Designing a nanobody against a JAB domain-containing protein

A tyrosine on a loop, with a leucine and a proline on either side, was the landmark of our site on the target, a JAB domain-containing protein from Bacteria candidate phyla. The binder was a nanobody of 117 residues. Every structure and change in binding here was computed, so take them as a model's presumably sensible guesses rather than as measurements.

The target sequence: MIVTPEERRAIEQQAVAEYPYEACGVIMTRGRERRLLRCRNAQNELHARDPHRFPRDGRTAYRIDDADRLRMIRLEQDGWSVAVIYHSHVDAGAYFSATDRQQALLQGEPLYPDVTYLVVSVVDRRVAGAAAFRWDPAARDFVPVPLGEPWAGPPAPPAPVERPGERR

The starting nanobody: QVQLAESGGGLVQPGGSLRLSCSASGGISNFPAMGWYRQAPGKQRELVASILKNKGDLTNYADSVKGRFTISRDNVEKRVYLEMNNLKPEDTAVYYCNAQIYFADYWGQGTQVTVSS

Structure prediction before any mutation:
Amino acid sequence: MIVTPEERRAIEQQAVAEYPYEACGVIMTRGRERRLLRCRNAQNELHARDPHRFPRDGRTAYRIDDADRLRMIRLEQDGWSVAVIYHSHVDAGAYFSATDRQQALLQGEPLYPDVTYLVVSVVDRRVAGAAAFRWDPAARDFVPVPLGEPWAGPPAPPAPVERPGERR
Amino acid sequence: QVQLAESGGGLVQPGGSLRLSCSASGGISNFPAMGWYRQAPGKQRELVASILKNKGDLTNYADSVKGRFTISRDNVEKRVYLEMNNLKPEDTAVYYCNAQIYFADYWGQGTQVTVSS
């Protein structure tokens, strides 16, 4: 089970509430204990401060803010591990984008080989679907994994969130 | 806020050696990736060496430094090192420590390495 029903409801509520900006967060585990951390997306502030380095705003990108990232680091020091990293896509499908893939790798190696990435599609302020992805060492790529029951009706086709001009 | 600090830079003659050191504020040492980058005047910053916790410290090096430089991690002292041997004038640059966690980069202020007679 990637997410519990309670975690799903909380993630869906967050993703709808933060529309039209990407929501983000993590699920951490320690033995049988689970903890959902709904995180603040700092992308708008980063884009405003340094648009050369952060050419996208929070409508098409996310960045867990420093305070939440430090909280995750402190929990890891206390025996917790990140099991799920999630974010929402705004007016786009639930797919693992080229940007998502690039952020998850360093020189072709996964930074978090045991993490499940959950993408939640929010279209017109409603959850339209979700998909989960994991690193497959044999394929040397991220592959979709079963998420269980659908989170909503069929997802819309992916929008071109990786537009060529945004790489500049 | 996570802050990185470099030390160990300086002036050295060609063929000499230096050891750079990097630590993070608050005793933080659980980064999945750390590395060293360098930037010479008028050039782009380039990767020198990286170390990933995945698979028990997987290391990677730029071709220009292979066999001369060694990156390592000390979990007791909570530091990452760059041992630089057989230094050449083309190694002259500001060297930056980098750490990555949860899709963010952290950079140090840089330490100058100058290889000159």

Numbering runs sequentially along each chain, not by an antibody scheme. At the outset, the binder's CDR3 placed I101 against target R69 and I73, Y102 between that helix and the target's loop tyrosine, Y112, and F103 against target residues including I85 and Y117. CDR1 met the same helix, while CDR2 followed the target loop from L106 to P113. Each design was compared with the best so far, which we will call the parent.

1. The N54K, I101L form of the binder was predicted to grip the target more tightly. In CDR2, asparagine had rested on target P113, whereas the longer, positive lysine formed a salt bridge with target E109. Binder K55 gave up that bridge, along with an unfavorable approach to target R140. In CDR3, leucine kept isoleucine's contacts with target R69 and I73. Better charge placement may have helped, though neither edit was tested alone. Both were carried forward.

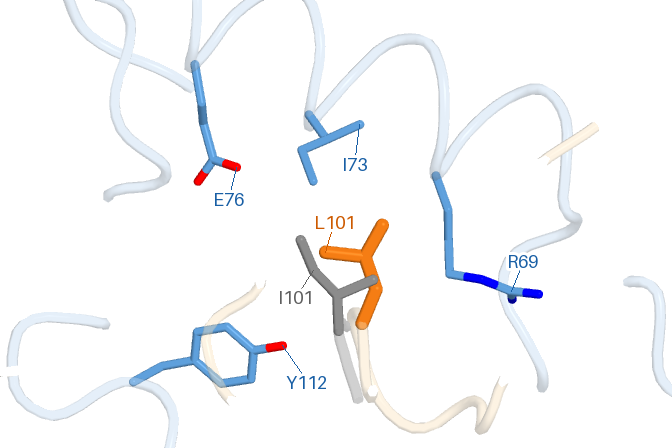
I101L beside target R69, I73, E76 and Y112, with the old side chain gray, the new one orange and target residues blue. Throughout, dashed lines are the polar contacts of just the one model drawn; some don't hold up in repeat predictions, and the text doesn't count them.

2. F31L, K54Q and Y106W were worth a look, because together they greatly impaired predicted binding. In CDR1, leucine lost phenylalanine's contact with target I73. Neutral glutamine exchanged the salt bridge to target E109 for a hydrogen bond to the backbone of target P110. In CDR3, tryptophan only grazed target R69, where tyrosine had hydrogen-bonded to both D66 and R69. These losses presumably outweighed a new salt bridge between binder D105 and target R53.

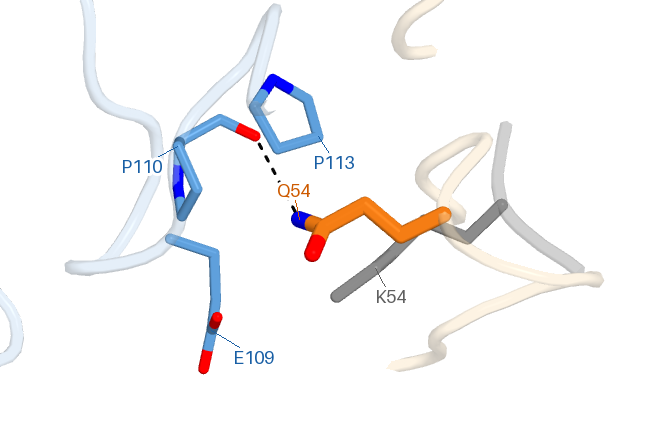
K54Q beside target E109, P110 and P113.

3. With Q100H, L101G and F103I, all in CDR3, the binder's modelled hold loosened sharply. The nanobody could not be placed reliably, leaving no new contacts to interpret. Glycine removed the side chain that had lain on target R69 and I73, and isoleucine replaced a ring nestled among target Y62, I85, Y112 and Y117. Lost hydrophobic bulk and a floppier loop were plausible causes.

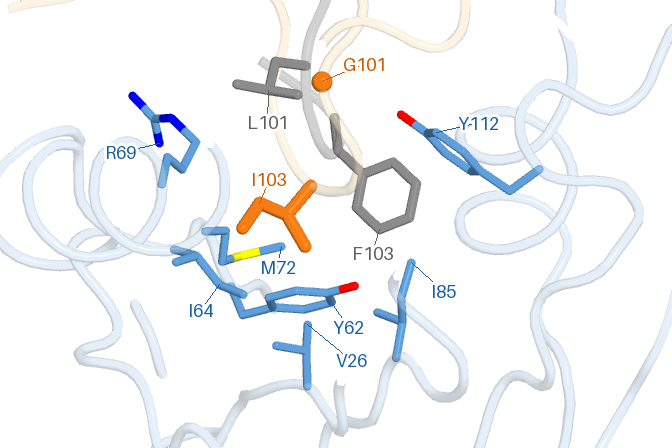
F103I and L101G with target residues including Y62, R69, I85 and Y112.

4. As a variant of the parent, S29Y with L101F was predicted to be a far weaker binder. In CDR1, serine had brushed target Q77, and tyrosine found no lasting partner. Phenylalanine reached beyond target R69 and I73 to M72 and E76, but binder N30 and F31 lost target I73, and binder F103 lost target Y112. The larger ring may have crowded its neighbors.

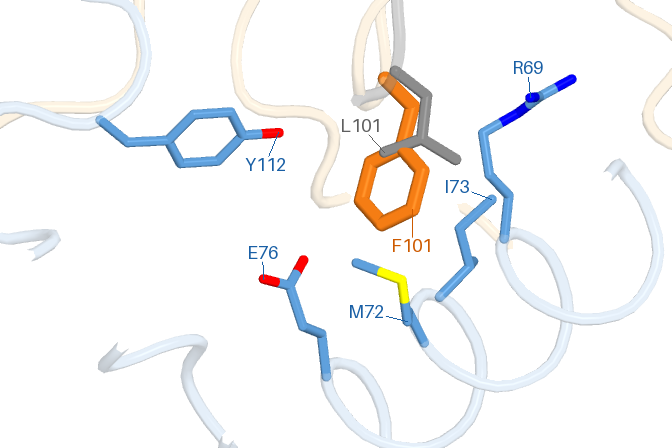
L101F against target R69, M72, I73 and E76.

5. The N30A, P32A, Q100N form was expected to grip more tightly. In CDR1, A30 kept the contact with target I73, while A32 touched target L111 as well as proline's old partner, Y112. Binder N100, like the glutamine before it, only skimmed that pair. Binder F103 also gained target L111, although binder I28 and F31 left target I73. Smaller side chains perhaps let the nanobody settle toward the target loop. This design became the parent.

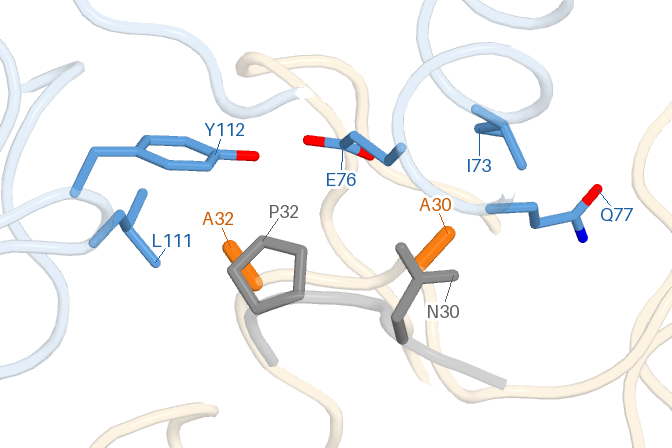
P32A and N30A near target I73, E76, L111 and Y112.

6. L101E, Y102F and D105I deserved attention, because they severely impaired computed binding. Glutamate formed a salt bridge with target R69, but CDR3 sat differently. Lacking the hydroxyl, F102 lost the hydrogen bond to target E76 and shifted toward target Q103 and Y117, while binder F103 lost target L111 and Y112. Binder I105 dropped a backbone hydrogen bond to target R53. An attractive charge pair apparently could not pay for this rearrangement.

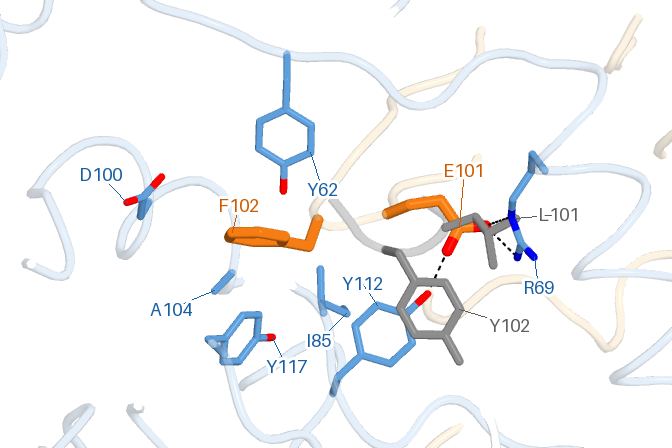
Y102F and L101E near target R69, I85, Y112 and Y117, with the old binder laid onto the new pose.

7. With K55L, the binder's predicted hold tightened. This CDR2 lysine had no stable partner in the parent, whereas leucine lay against target E109, P110 and P113. Binder K54 meanwhile traded its salt bridge for packing along target L111, Y112 and P113. Here a lone edit earned the credit, probably because proline rings offer a nonpolar surface that suits leucine. K55L joined the parent.

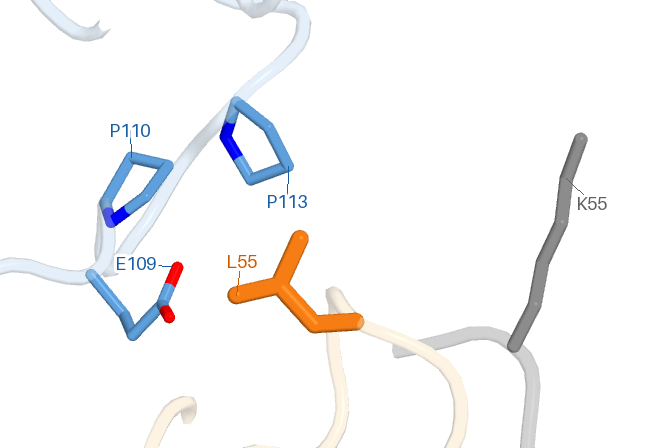
K55L beside target E109, P110 and P113, with the old binder laid onto the new pose.

8. As a variant of that parent, L55F with F103I was a much weaker binder in the model. F55 kept the target prolines but lost target E109. Binder F103 had touched target I85, Q103, L111, Y112 and Y117, and isoleucine retained only the glutamine. A short, branched side chain seemed unable to fill the ring's space.

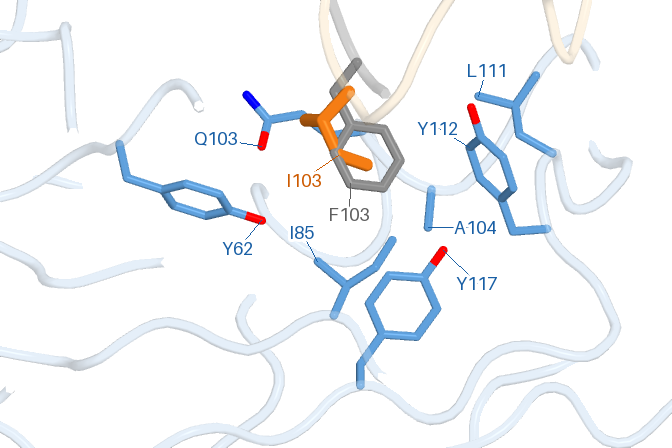
F103I among target I85, Q103, L111, Y112 and Y117.

9. The L55F, A104V form was predicted to grip less tightly. Again F55 missed target E109, and again binder K54 lost target L111 and Y112, suggesting that the ring disturbed CDR2. In CDR3, valine added target R63 to alanine's contact with target R69. The drop was smaller than in the previous design, which also carried L55F, hinting that F103I had done harm of its own.

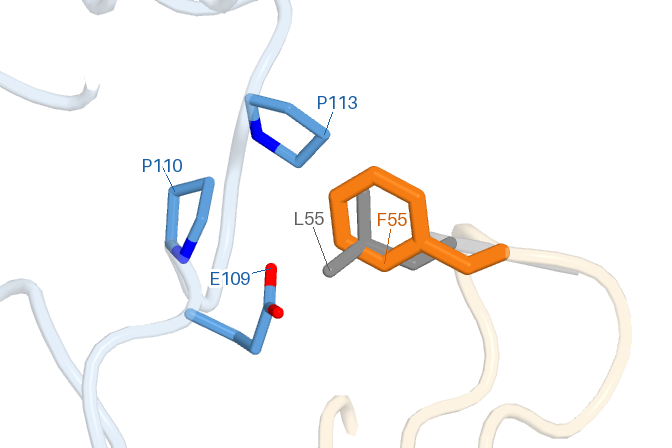
L55F beside target E109, P110 and P113.

10. Y102T merited a look, because on its own it impaired predicted binding. Tyrosine had lain among target R69, M72, V82, I85 and Y112 and hydrogen-bonded to target E76. Threonine preserved the backbone hydrogen bond to target Y112, but packed only against target I64 and M72. It was probably too small for this pocket.

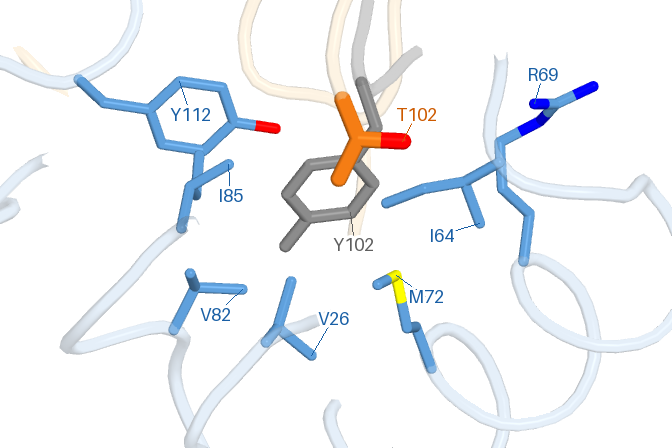
Y102T among target I64, R69, M72, V82, I85 and Y112.

11. With S50T, L58I and Y102N, the computed hold loosened greatly. In CDR2, threonine made firmer contact with target L106 than serine had, while isoleucine lost leucine's contact with target E109. Asparagine kept target R69 and M72 but no longer reached target E76, V82 or I85. A short, polar side chain likely suited that largely hydrophobic pocket poorly, though the CDR2 edits may have shared the blame.

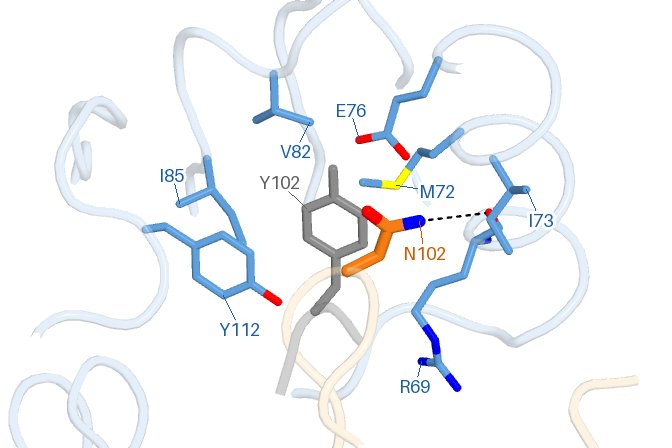
Y102N among target R69, M72, E76, V82, I85 and Y112.

12. Set against the parent, the S50R, L58I, D105S variant was predicted to be a far weaker binder. Arginine lay along target L106 and hydrogen-bonded to target Q107, but binder L47 lost that glutamine, and both L52 and I58 of the binder lost target E109. Serine gave up the backbone hydrogen bond to target R53. The long arginine may have won its contacts at its neighbors' expense.

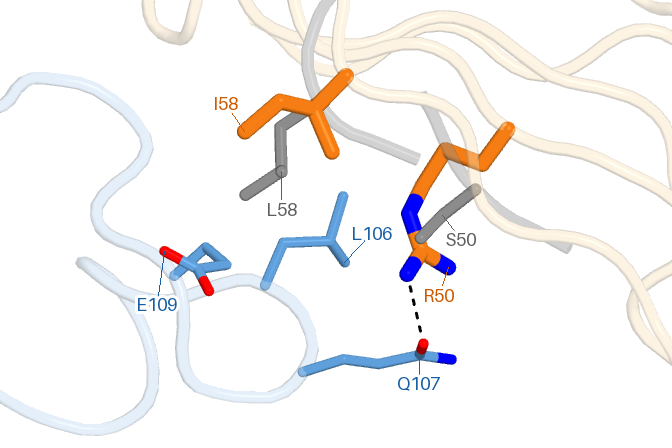
S50R and L58I beside target L106, Q107 and E109.

13. The A30L, D105N form was expected to grip about as tightly as the parent. Leucine touched target I73 just as alanine had, so its extra bulk found no new partner. Asparagine stayed marginally in touch with target R53, without the backbone hydrogen bond, suggesting that this bond was dispensable. Neither edit was kept.

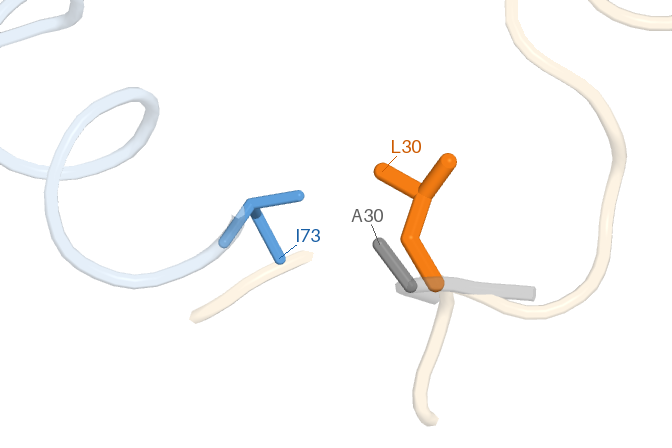
A30L beside target I73.

14. L52F and K54R were worth examining, because they hardly moved predicted binding. Phenylalanine added target L106 and Q107 to leucine's contact with target E109. Arginine stayed on target Y112 and P113, hydrogen-bonded to target S81 and the V82 backbone, and formed a salt bridge with target D114. However, binder Y102 and Y106 lost their interactions with target R69, so CDR3's losses may have cancelled CDR2's gains. The parent stayed.

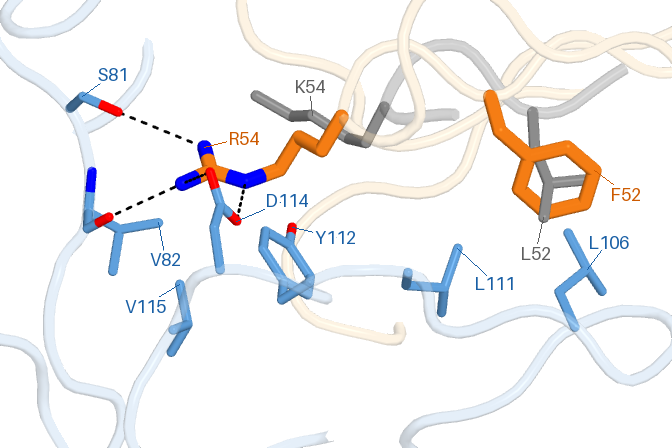
K54R and L52F near target S81, V82, L106, Y112 and D114.

15. With Y102M, the modelled hold was essentially unchanged. Methionine lost the hydrogen bond to target E76 but kept the backbone bond to target Y112, and it packed among target V26, I64, R69, M72 and I85. Binder K54 picked up a salt bridge with target E76. Taken with threonine and asparagine, this suggested that filling the pocket mattered more than having a ring. The edit was not adopted.

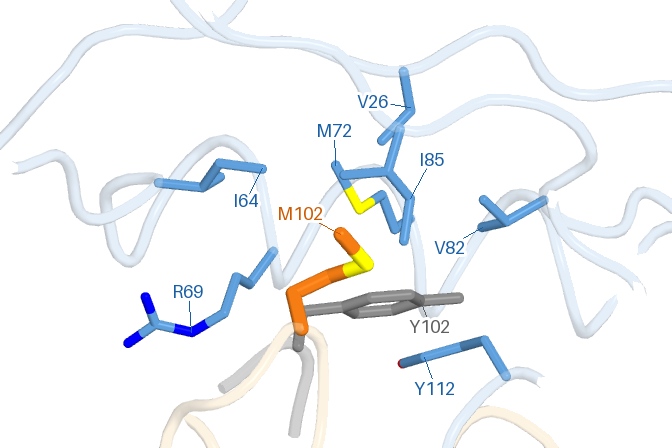
Y102M among target V26, I64, R69, M72, I85 and Y112.

The best overall was therefore design 7, carrying N30A, P32A, N54K, K55L, Q100N and I101L, and it was predicted to bind far better than the starting nanobody.

Its sequence: QVQLAESGGGLVQPGGSLRLSCSASGGISAFAAMGWYRQAPGKQRELVASILKKLGDLTNYADSVKGRFTISRDNVEKRVYLEMNNLKPEDTAVYYCNANLYFADYWGQGTQVTVSS

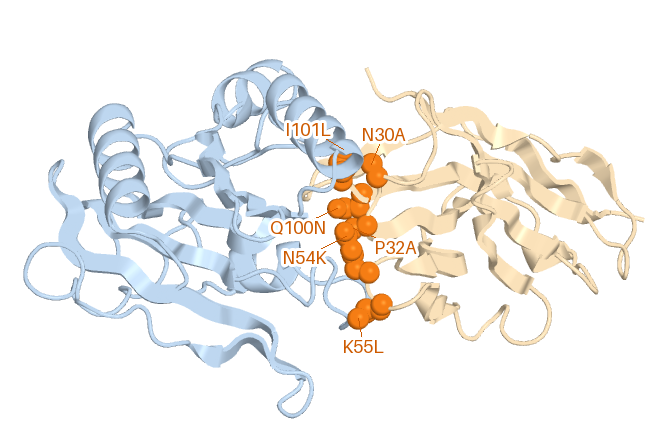
The whole final complex, with the target pale blue, the binder pale orange and side chains that differ from the start as orange spheres.

So what did this target want? The predictions favored a hydrophobic core in the binder's CDR3: leucine at 101 against the target helix, tyrosine or a long methionine at 102, and phenylalanine at 103 beside target I85, Y112 and Y117. At its edge, binder Y106 supplied a hydrogen bond to target R69. In CDR2 they favored leucine at 55 on the target prolines, a long, positive side chain at 54, and the original leucine at 58. In CDR1, alanine at 32 belonged to a successful combination, and position 30 accepted alanine or leucine.

The predictions argued most directly against a short, polar residue at binder position 102. With less certainty, because the edits came in groups, they also disfavored isoleucine at 103 or 58, phenylalanine at 55, and glycine, glutamate or phenylalanine at 101. Larger side chains that gained contacts while other binder residues lost theirs generally brought no predicted benefit.